Designing a nanobody against an Alicyclobacillus flagellar operon protein

The target is a flagellar operon protein of the TIGR03826 family from Alicyclobacillus, and the sequence shown may be a single domain of it. The binder is a 118-residue nanobody (VHH).

Target sequence: MPFANCRRCGRLFNRVGRDICPACVAEEERAFIKVRDHLRQHPNVTITELAEATGVDAGIILEMIRDGRLVVRGYPNMFYPCERCGQPVQQGRYCARCADELSQELRRASQTLSDRVRGTRGHGYFISGQGTGQGPNE

Starting binder: EVQLVESGGGLVQPGGSLRLSCAASDYTISLSTMGWYRQAPGKGREFVAAISRDGGTNYADSVKGRFTISRDNSKNTVYLQMNSLRAEDTAVYYCAALRVGPRFTEYWGQGTQVTVSS

Structure prediction before any mutation:
Amino acid sequence: MPFANCRRCGRLFNRVGRDICPACVAEEERAFIKVRDHLRQHPNVTITELAEATGVDAGIILEMIRDGRLVVRGYPNMFYPCERCGQPVQQGRYCARCADELSQELRRASQTLSDRVRGTRGHGYFISGQGTGQGPNE
Amino acid sequence: EVQLVESGGGLVQPGGSLRLSCAASDYTISLSTMGWYRQAPGKGREFVAAISRDGGTNYADSVKGRFTISRDNSKNTVYLQMNSLRAEDTAVYYCAALRVGPRFTEYWGQGTQVTVSS
């Protein structure tokens, strides 16, 4: 029996795919519609103003943007900081420059770790993505 | 209540310098990315400079080498040193505190006018 607790509300439900129950999925869909419709009517709002107007948490709105569900290109005040340098972005976690720099840094770190392993130090490995025990993320 | 208060704006001749300050109350600036943005009449808000939590800085291409962002956590204040000012730097300058974490938070100052004119 694939019963699980909903990650959002804690209620037991029959999990078929997602880790939130059908009622919470419906709430997410209603929240998205409110957010999208308000943004279309008020294109100059910030993320915080949109959250206040819709009653949807700003963190939830941010995840809609990062997931690509809410496309905010063309809305001048719908931005948030690059996680590395603080430059404003409207999608993802990093600006293009920081994404390129991180790719180069990860390649160099991978070579350094390989060199340490050949040196027989017996320490653990670091892998691109940086997570151990991290679940799949689509 | 969180407040960001900009100061240091004014009228200056081309080639001159100004130092903007942004004092925060009820908010600890070391918790977020601090930034400066500007808006000229009839234009959209433009990124100027940012300083991340770990001290990394980034600048718009139009101000690189002329502007310096810094912060003093003990005074809870962010600065923008503006040198070699040009007419195109004329704008209202806004301080912003933006935090990406368990909660997204976003605070803006009311702005300070910088006018570069001969």

The site combines helices, strands and loops. The target's I47, T48, A58, G59, L62, R66 and R97 lie in helices; Y80, P81, G86, Q87 and P88 in strands; and T46, N77, F79, E83, R84 and C85 in loops. Numbering runs sequentially along each chain and follows no antibody scheme.

Every structure and binding effect described here is computed, not measured. Each variant is made from the best design so far, called the template, and compared with it. All edits are in the binder. The first template is the starting binder, which cannot be placed reliably on the target.

1. Q: G56R puts a long, positively charged side chain on a CDR2 glycine that has no established contacts. Could it weaken the modelled interaction with the target? A: Unlikely; predicted binding stays similar. The variant's position on the target is as uncertain as before, so there are no dependable contacts to interpret. The edit is not kept.

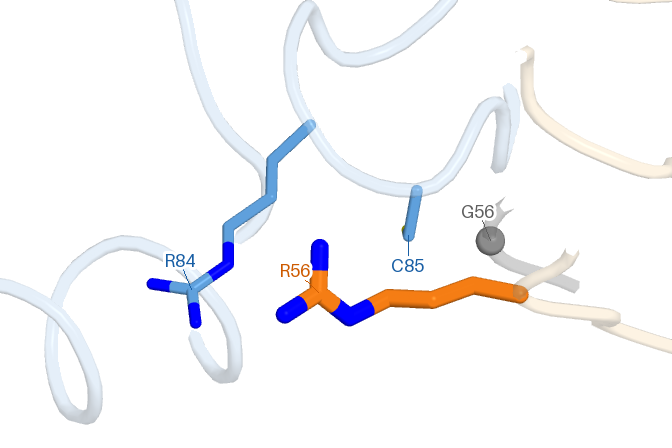
G56R is shown near the target's R84 and C85, with the old side chain gray, the new one orange and target residues blue, as in all the close-ups. These views use one predicted model apiece and draw its polar contacts as dashes; the text goes by what most predictions agree on, which may be fewer bonds.

2. Q: A50I enlarges a small CDR2 residue, and F104R replaces a CDR3 aromatic ring with a positive charge. Neither original residue has a known partner yet. Are these edits predicted to leave the target bound more firmly than the template does? A: No, less firmly, according to the prediction. The binder still has no reliable placement, so contacts cannot explain the decline, and the two edits cannot be judged separately. Both are dropped.

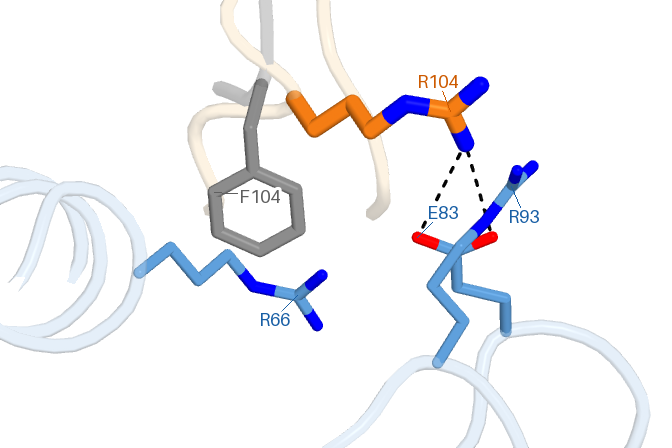
F104R is shown with the target's R66, E83 and R93, the old binder laid onto the new pose.

3. Q: S52T adds a methyl group to a CDR2 serine whose contacts are undefined. Does it reduce the binder's computed affinity for the target? A: No, predicted affinity increases. The binder now takes up a credible position, with T52 resting against the target's C85. Threonine keeps the hydroxyl while adding nonpolar surface and a branch near the backbone, which may help seat CDR2 on this target loop. S52T enters the template.

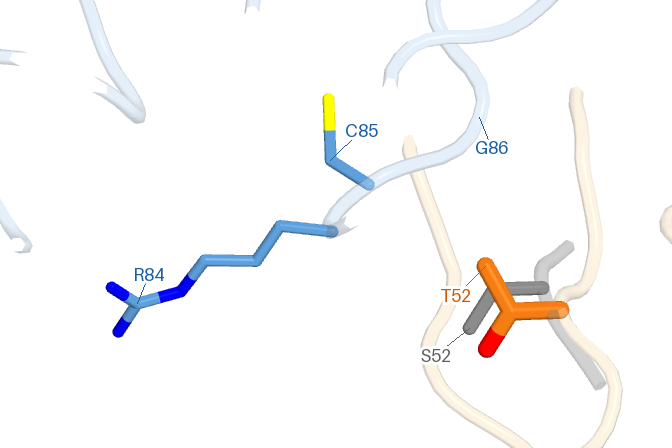
S52T is shown with the target's R84, C85 and G86.

4. Q: G56R is now made alongside T52, in a template where G56 has no consistent contact with the target. Is this variant expected to bind less well than the template? A: No; better binding is predicted. R56 lies against the target's R84 and C85. This brings two positive charges close together, and the same happens between the binder's K64 and the target's R97. The surface covered by the long arginine side chain probably outweighs the repulsion. The same edit made no difference in variant 1, which suggests that it helps only once CDR2 is seated. G56R is carried forward.

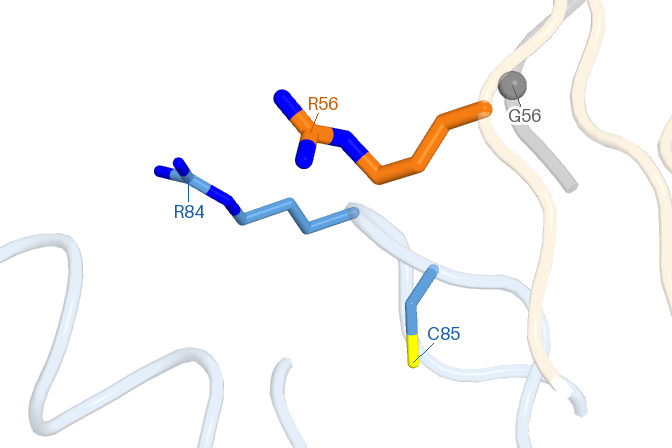
G56R is shown with the target's R84 and C85.

5. Q: F104V shrinks a CDR3 residue whose ring nestles against the target's I47, A58, L62 and Y80. Could it weaken the modelled interaction? A: Yes, the predicted weakening is large. The binder no longer has a dependable position on the target. These target residues form a hydrophobic patch, and valine, though also hydrophobic, is probably too short to span it. The template keeps F104.

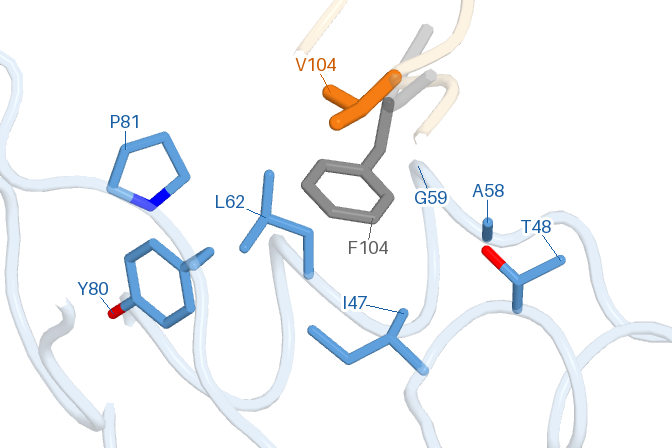
F104V is shown with the target's I47, A58, L62, Y80 and neighbouring residues, the variant laid onto the earlier design's pose.

6. Q: T33V changes a CDR1 residue that touches the target's P81. N58Y changes a CDR2 residue that lies against the target's C85 and hydrogen-bonds to its Q87 and R97. Is the pair predicted to leave the target bound more firmly? A: No, far less firmly in the model, and the binder's placement becomes uncertain. Valine is about the size of threonine, whereas tyrosine is much larger than asparagine. Crowding at position 58 is therefore plausible, but this variant cannot separate the edits. Neither is kept.

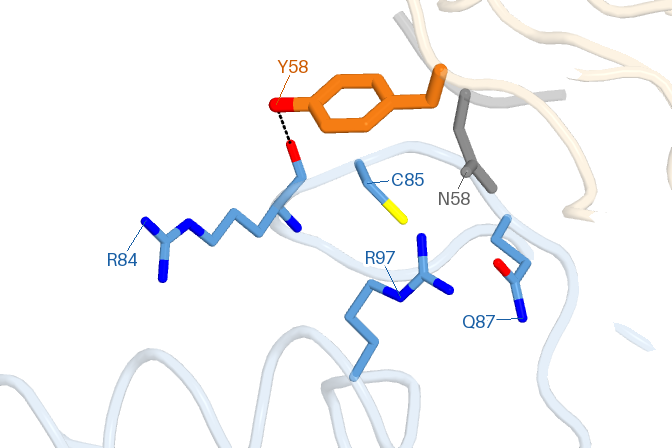
N58Y is shown with the target's R84, C85, Q87 and R97.

7. Q: N58T replaces the same asparagine, with its contacts to the target's C85, Q87 and R97. L98F enlarges a CDR3 leucine that touches the target's P81. Do these edits reduce computed affinity? A: No, predicted affinity increases greatly. T58 gives up the hydrogen bonds to Q87 and R97 and forms one to the backbone of C85. F98 keeps P81 and also reaches the target's F79. A short hydrogen bond donor may hold CDR2 close to the target loop, while an aromatic ring suits the nonpolar faces of proline and phenylalanine. The gain belongs to the pair, and both edits join the template.

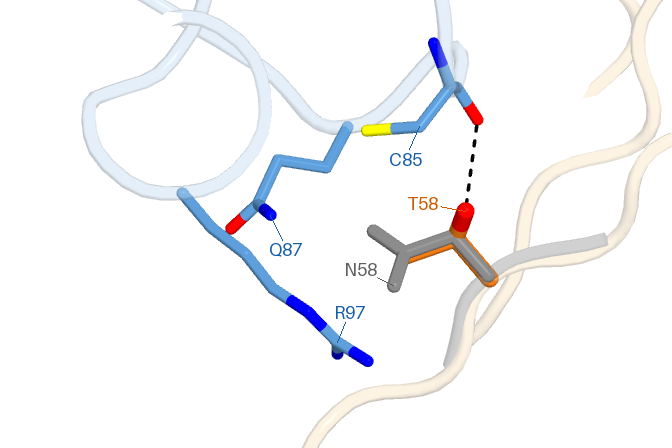
N58T is shown with the target's C85, Q87 and R97.

8. Q: F104L puts leucine in place of the ring that meets the target's I47, A58, L62 and Y80. Is this variant expected to bind less well than the template? A: Yes, much weaker binding is predicted. L104 still reaches L62 and Y80 but loses I47 and A58, and the binder shifts. Elsewhere, the binder's F47 leaves the target's Q87, F98 leaves F79, and R56 loses the hydrogen bond it makes to the backbone of R84 in the template. As with valine, hydrophobicity alone seems insufficient: the full ring appears to hold the whole binder in register. F104 stays.

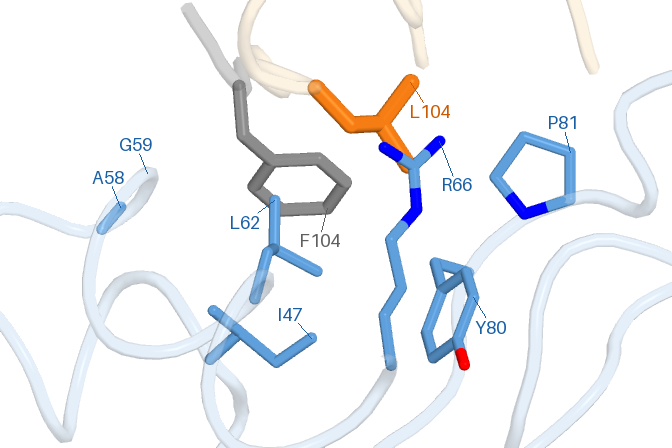
F104L is shown with the target's I47, A58, L62, Y80 and neighbouring residues.

9. Q: V100L lengthens a CDR3 residue that rests on the target's P81. Could it weaken the modelled interaction? A: Unlikely; computed binding stays similar. L100 keeps P81 and extends to the target's E83, while the binder's F98 loses touch with F79. The gain and loss may offset each other, or both may be minor. The template keeps V100.

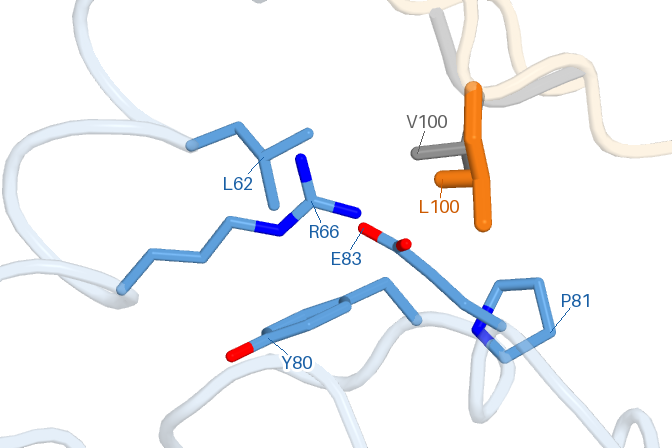
V100L is shown with the target's P81, E83, L62, R66 and Y80.

10. Q: T52E puts a negative charge where threonine touches the target's C85, and F104V removes the ring from the target's I47, A58, L62 and Y80. Is this variant expected to hold the target more firmly than the template does? A: No, it is predicted to hold it far less firmly, and no reliable placement remains. F104V alone had that effect in variant 5, so it could account for the result, which says little about glutamate at position 52. Both edits are discarded.

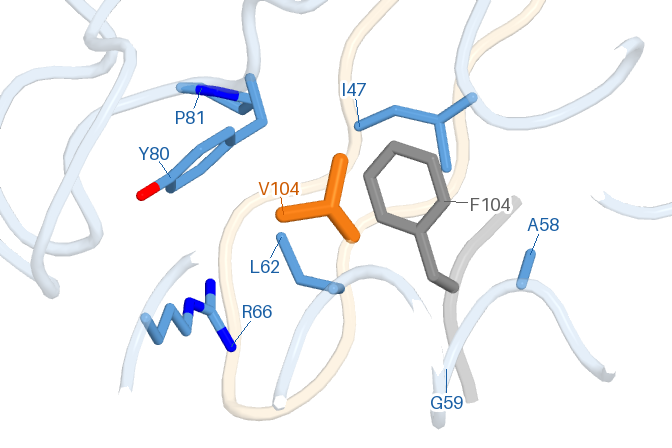
F104V is shown with the target's I47, A58, L62, Y80 and neighbouring residues.

11. Q: T33V, this time alone, swaps a hydroxyl for a methyl group on the CDR1 residue beside the target's P81. Does it reduce predicted affinity? A: No, modelled affinity seems steady. V33 touches P81 just as threonine does, so the hydroxyl appears dispensable. This points toward N58Y as the cause of the loss in variant 6, although the template has since changed. T33 is retained.

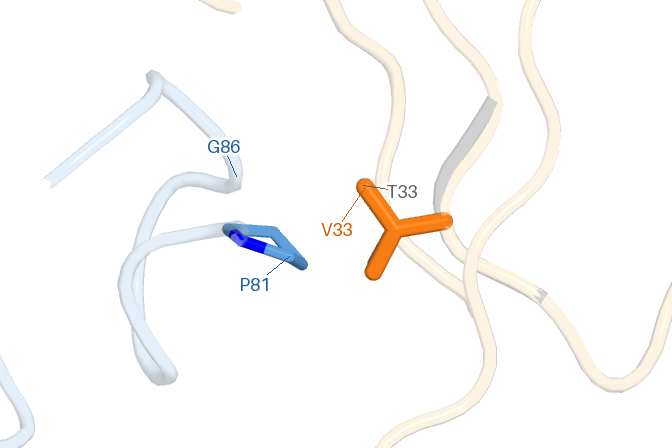
T33V is shown with the target's P81 and G86.

12. Q: T52L enlarges the residue touching the target's C85. R56K replaces the arginine that lies against the target's R84 and C85 and hydrogen-bonds to the R84 backbone. Is weaker binding expected than with the template? A: No, comparable binding is predicted. L52 still meets C85. K56 keeps C85, the backbone hydrogen bond and the closeness to R84's like charge, but no longer lies snugly against R84. The pair probably works because it preserves a nonpolar contact at 52 and a long donor at 56, though opposing effects could be hidden. The template is unchanged.

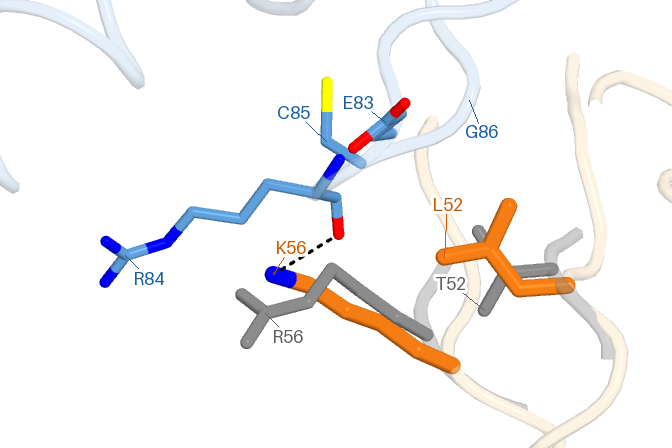
R56K and T52L are shown with the target's E83, R84, C85 and G86.

13. Q: R56I replaces that arginine, with its R84 and C85 contacts and backbone hydrogen bond, and F104L replaces the ring on the target's I47, A58, L62 and Y80. Could the pair weaken the modelled interaction? A: Yes, predicted binding is much weaker. I56 only grazes R84 and C85, and its side chain cannot form a hydrogen bond. L104 again holds just L62 and Y80, and the binder's F98 loses the target's F79. Because F104L alone causes a large drop, any added cost of R56I is unknown. Neither edit is kept.

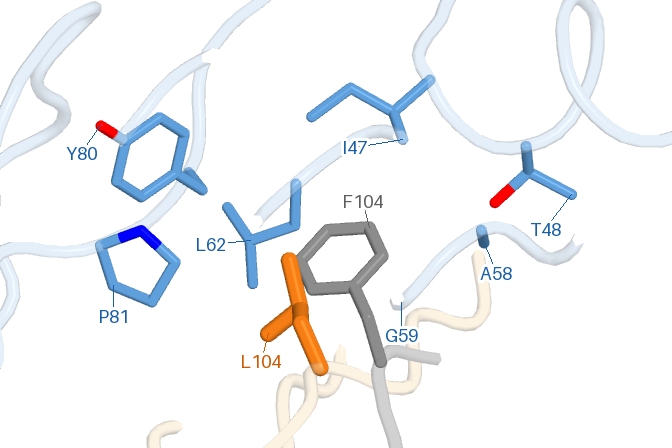
F104L is shown with the target's I47, A58, L62, Y80 and neighbouring residues.

14. Q: T33I places a larger, nonpolar side chain where threonine touches the target's P81. Is it expected to leave the target bound more firmly? A: No, about as firmly in the prediction. I33 keeps the P81 contact. The binder's E106 gains a hydrogen bond to the backbone of the target's I47, while F98 loses F79. Threonine, valine and isoleucine all branch near the backbone, and any of them seems adequate here. The template keeps T33.

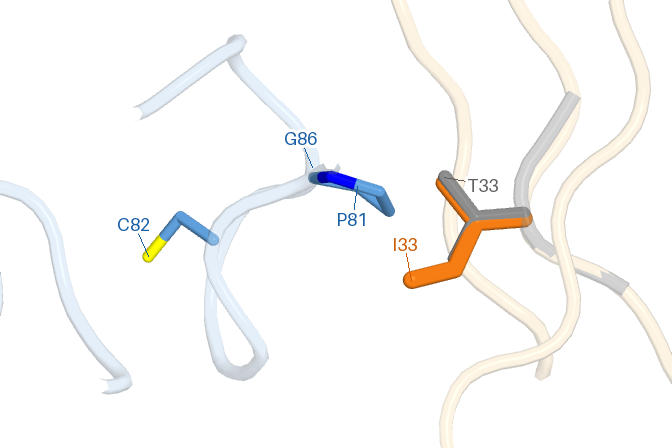
T33I is shown with the target's P81, C82 and G86.

15. Q: F98A removes the CDR3 ring that lies against the target's F79 and P81. Does it reduce computed affinity? A: Yes, predicted affinity decreases. A98 keeps P81 but cannot reach F79. The binder's E106 also loses its close fit against the target's T48, while V100 picks up E83. Variants 9 and 14 lose the F79 contact at no clear cost, so the likelier explanation is the overall loss of bulk, which may loosen the fit of CDR3. F98 stays.

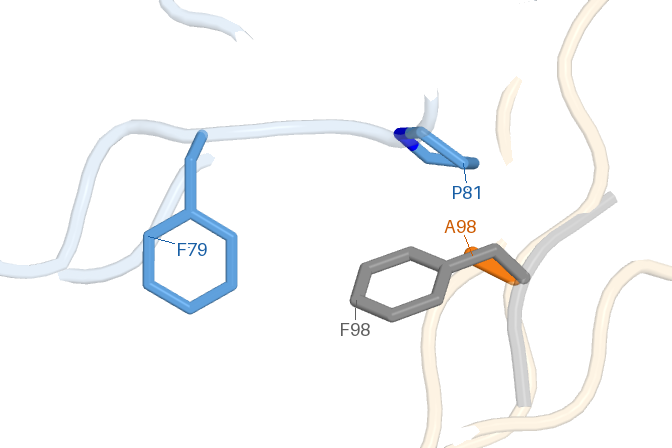
F98A is shown with the target's F79 and P81.

The best design overall is variant 7, which carries S52T, G56R, N58T and L98F. It is predicted to bind far better than the starting binder, and its interface is modelled with confidence.

Final binder: EVQLVESGGGLVQPGGSLRLSCAASDYTISLSTMGWYRQAPGKGREFVAAITRDGRTTYADSVKGRFTISRDNSKNTVYLQMNSLRAEDTAVYYCAAFRVGPRFTEYWGQGTQVTVSS

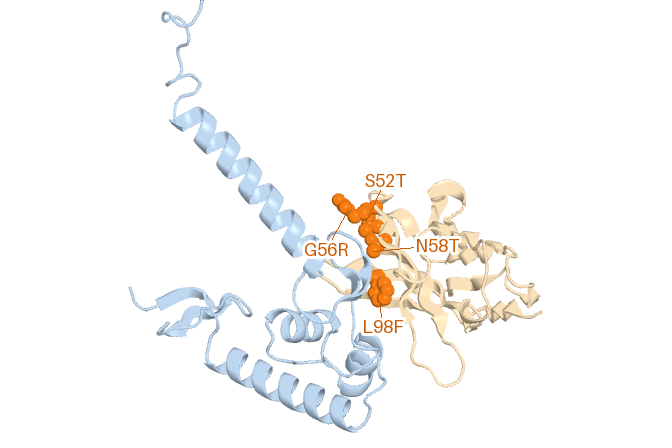
The whole final complex is shown with the target pale blue, the binder pale orange and the side chains that differ from the start as orange spheres.

What does this target want from a binder? Above all, the predictions favor phenylalanine at binder position 104, spanning the target's I47, A58, L62 and Y80. They also favor bulk at 98, where phenylalanine covers the target's F79 and P81. Around the same target residues, the binder's Y37 and W108 meet F79, and T33 and V100 meet P81. Position 33 accepts threonine, valine or isoleucine, and 100 accepts valine or leucine.

Along the target's R84 and C85, the predictions favor a side chain with some nonpolar surface at binder position 52 and a long hydrogen bond donor at 56. Threonine and arginine serve, as do leucine and lysine together, despite the positive charge on R84. At 58 they favor a compact donor, threonine, to meet the C85 backbone, though its benefit is seen only alongside F98. The binder's F47 against the target's Q87 and P88, A50 against G86, and E106 against T46 and T48, with hydrogen bonds to T48, complete the interface, but none is tested alone.

The predictions argue against smaller aliphatic residues at 104, alanine at 98 and, less certainly, a large ring at 58.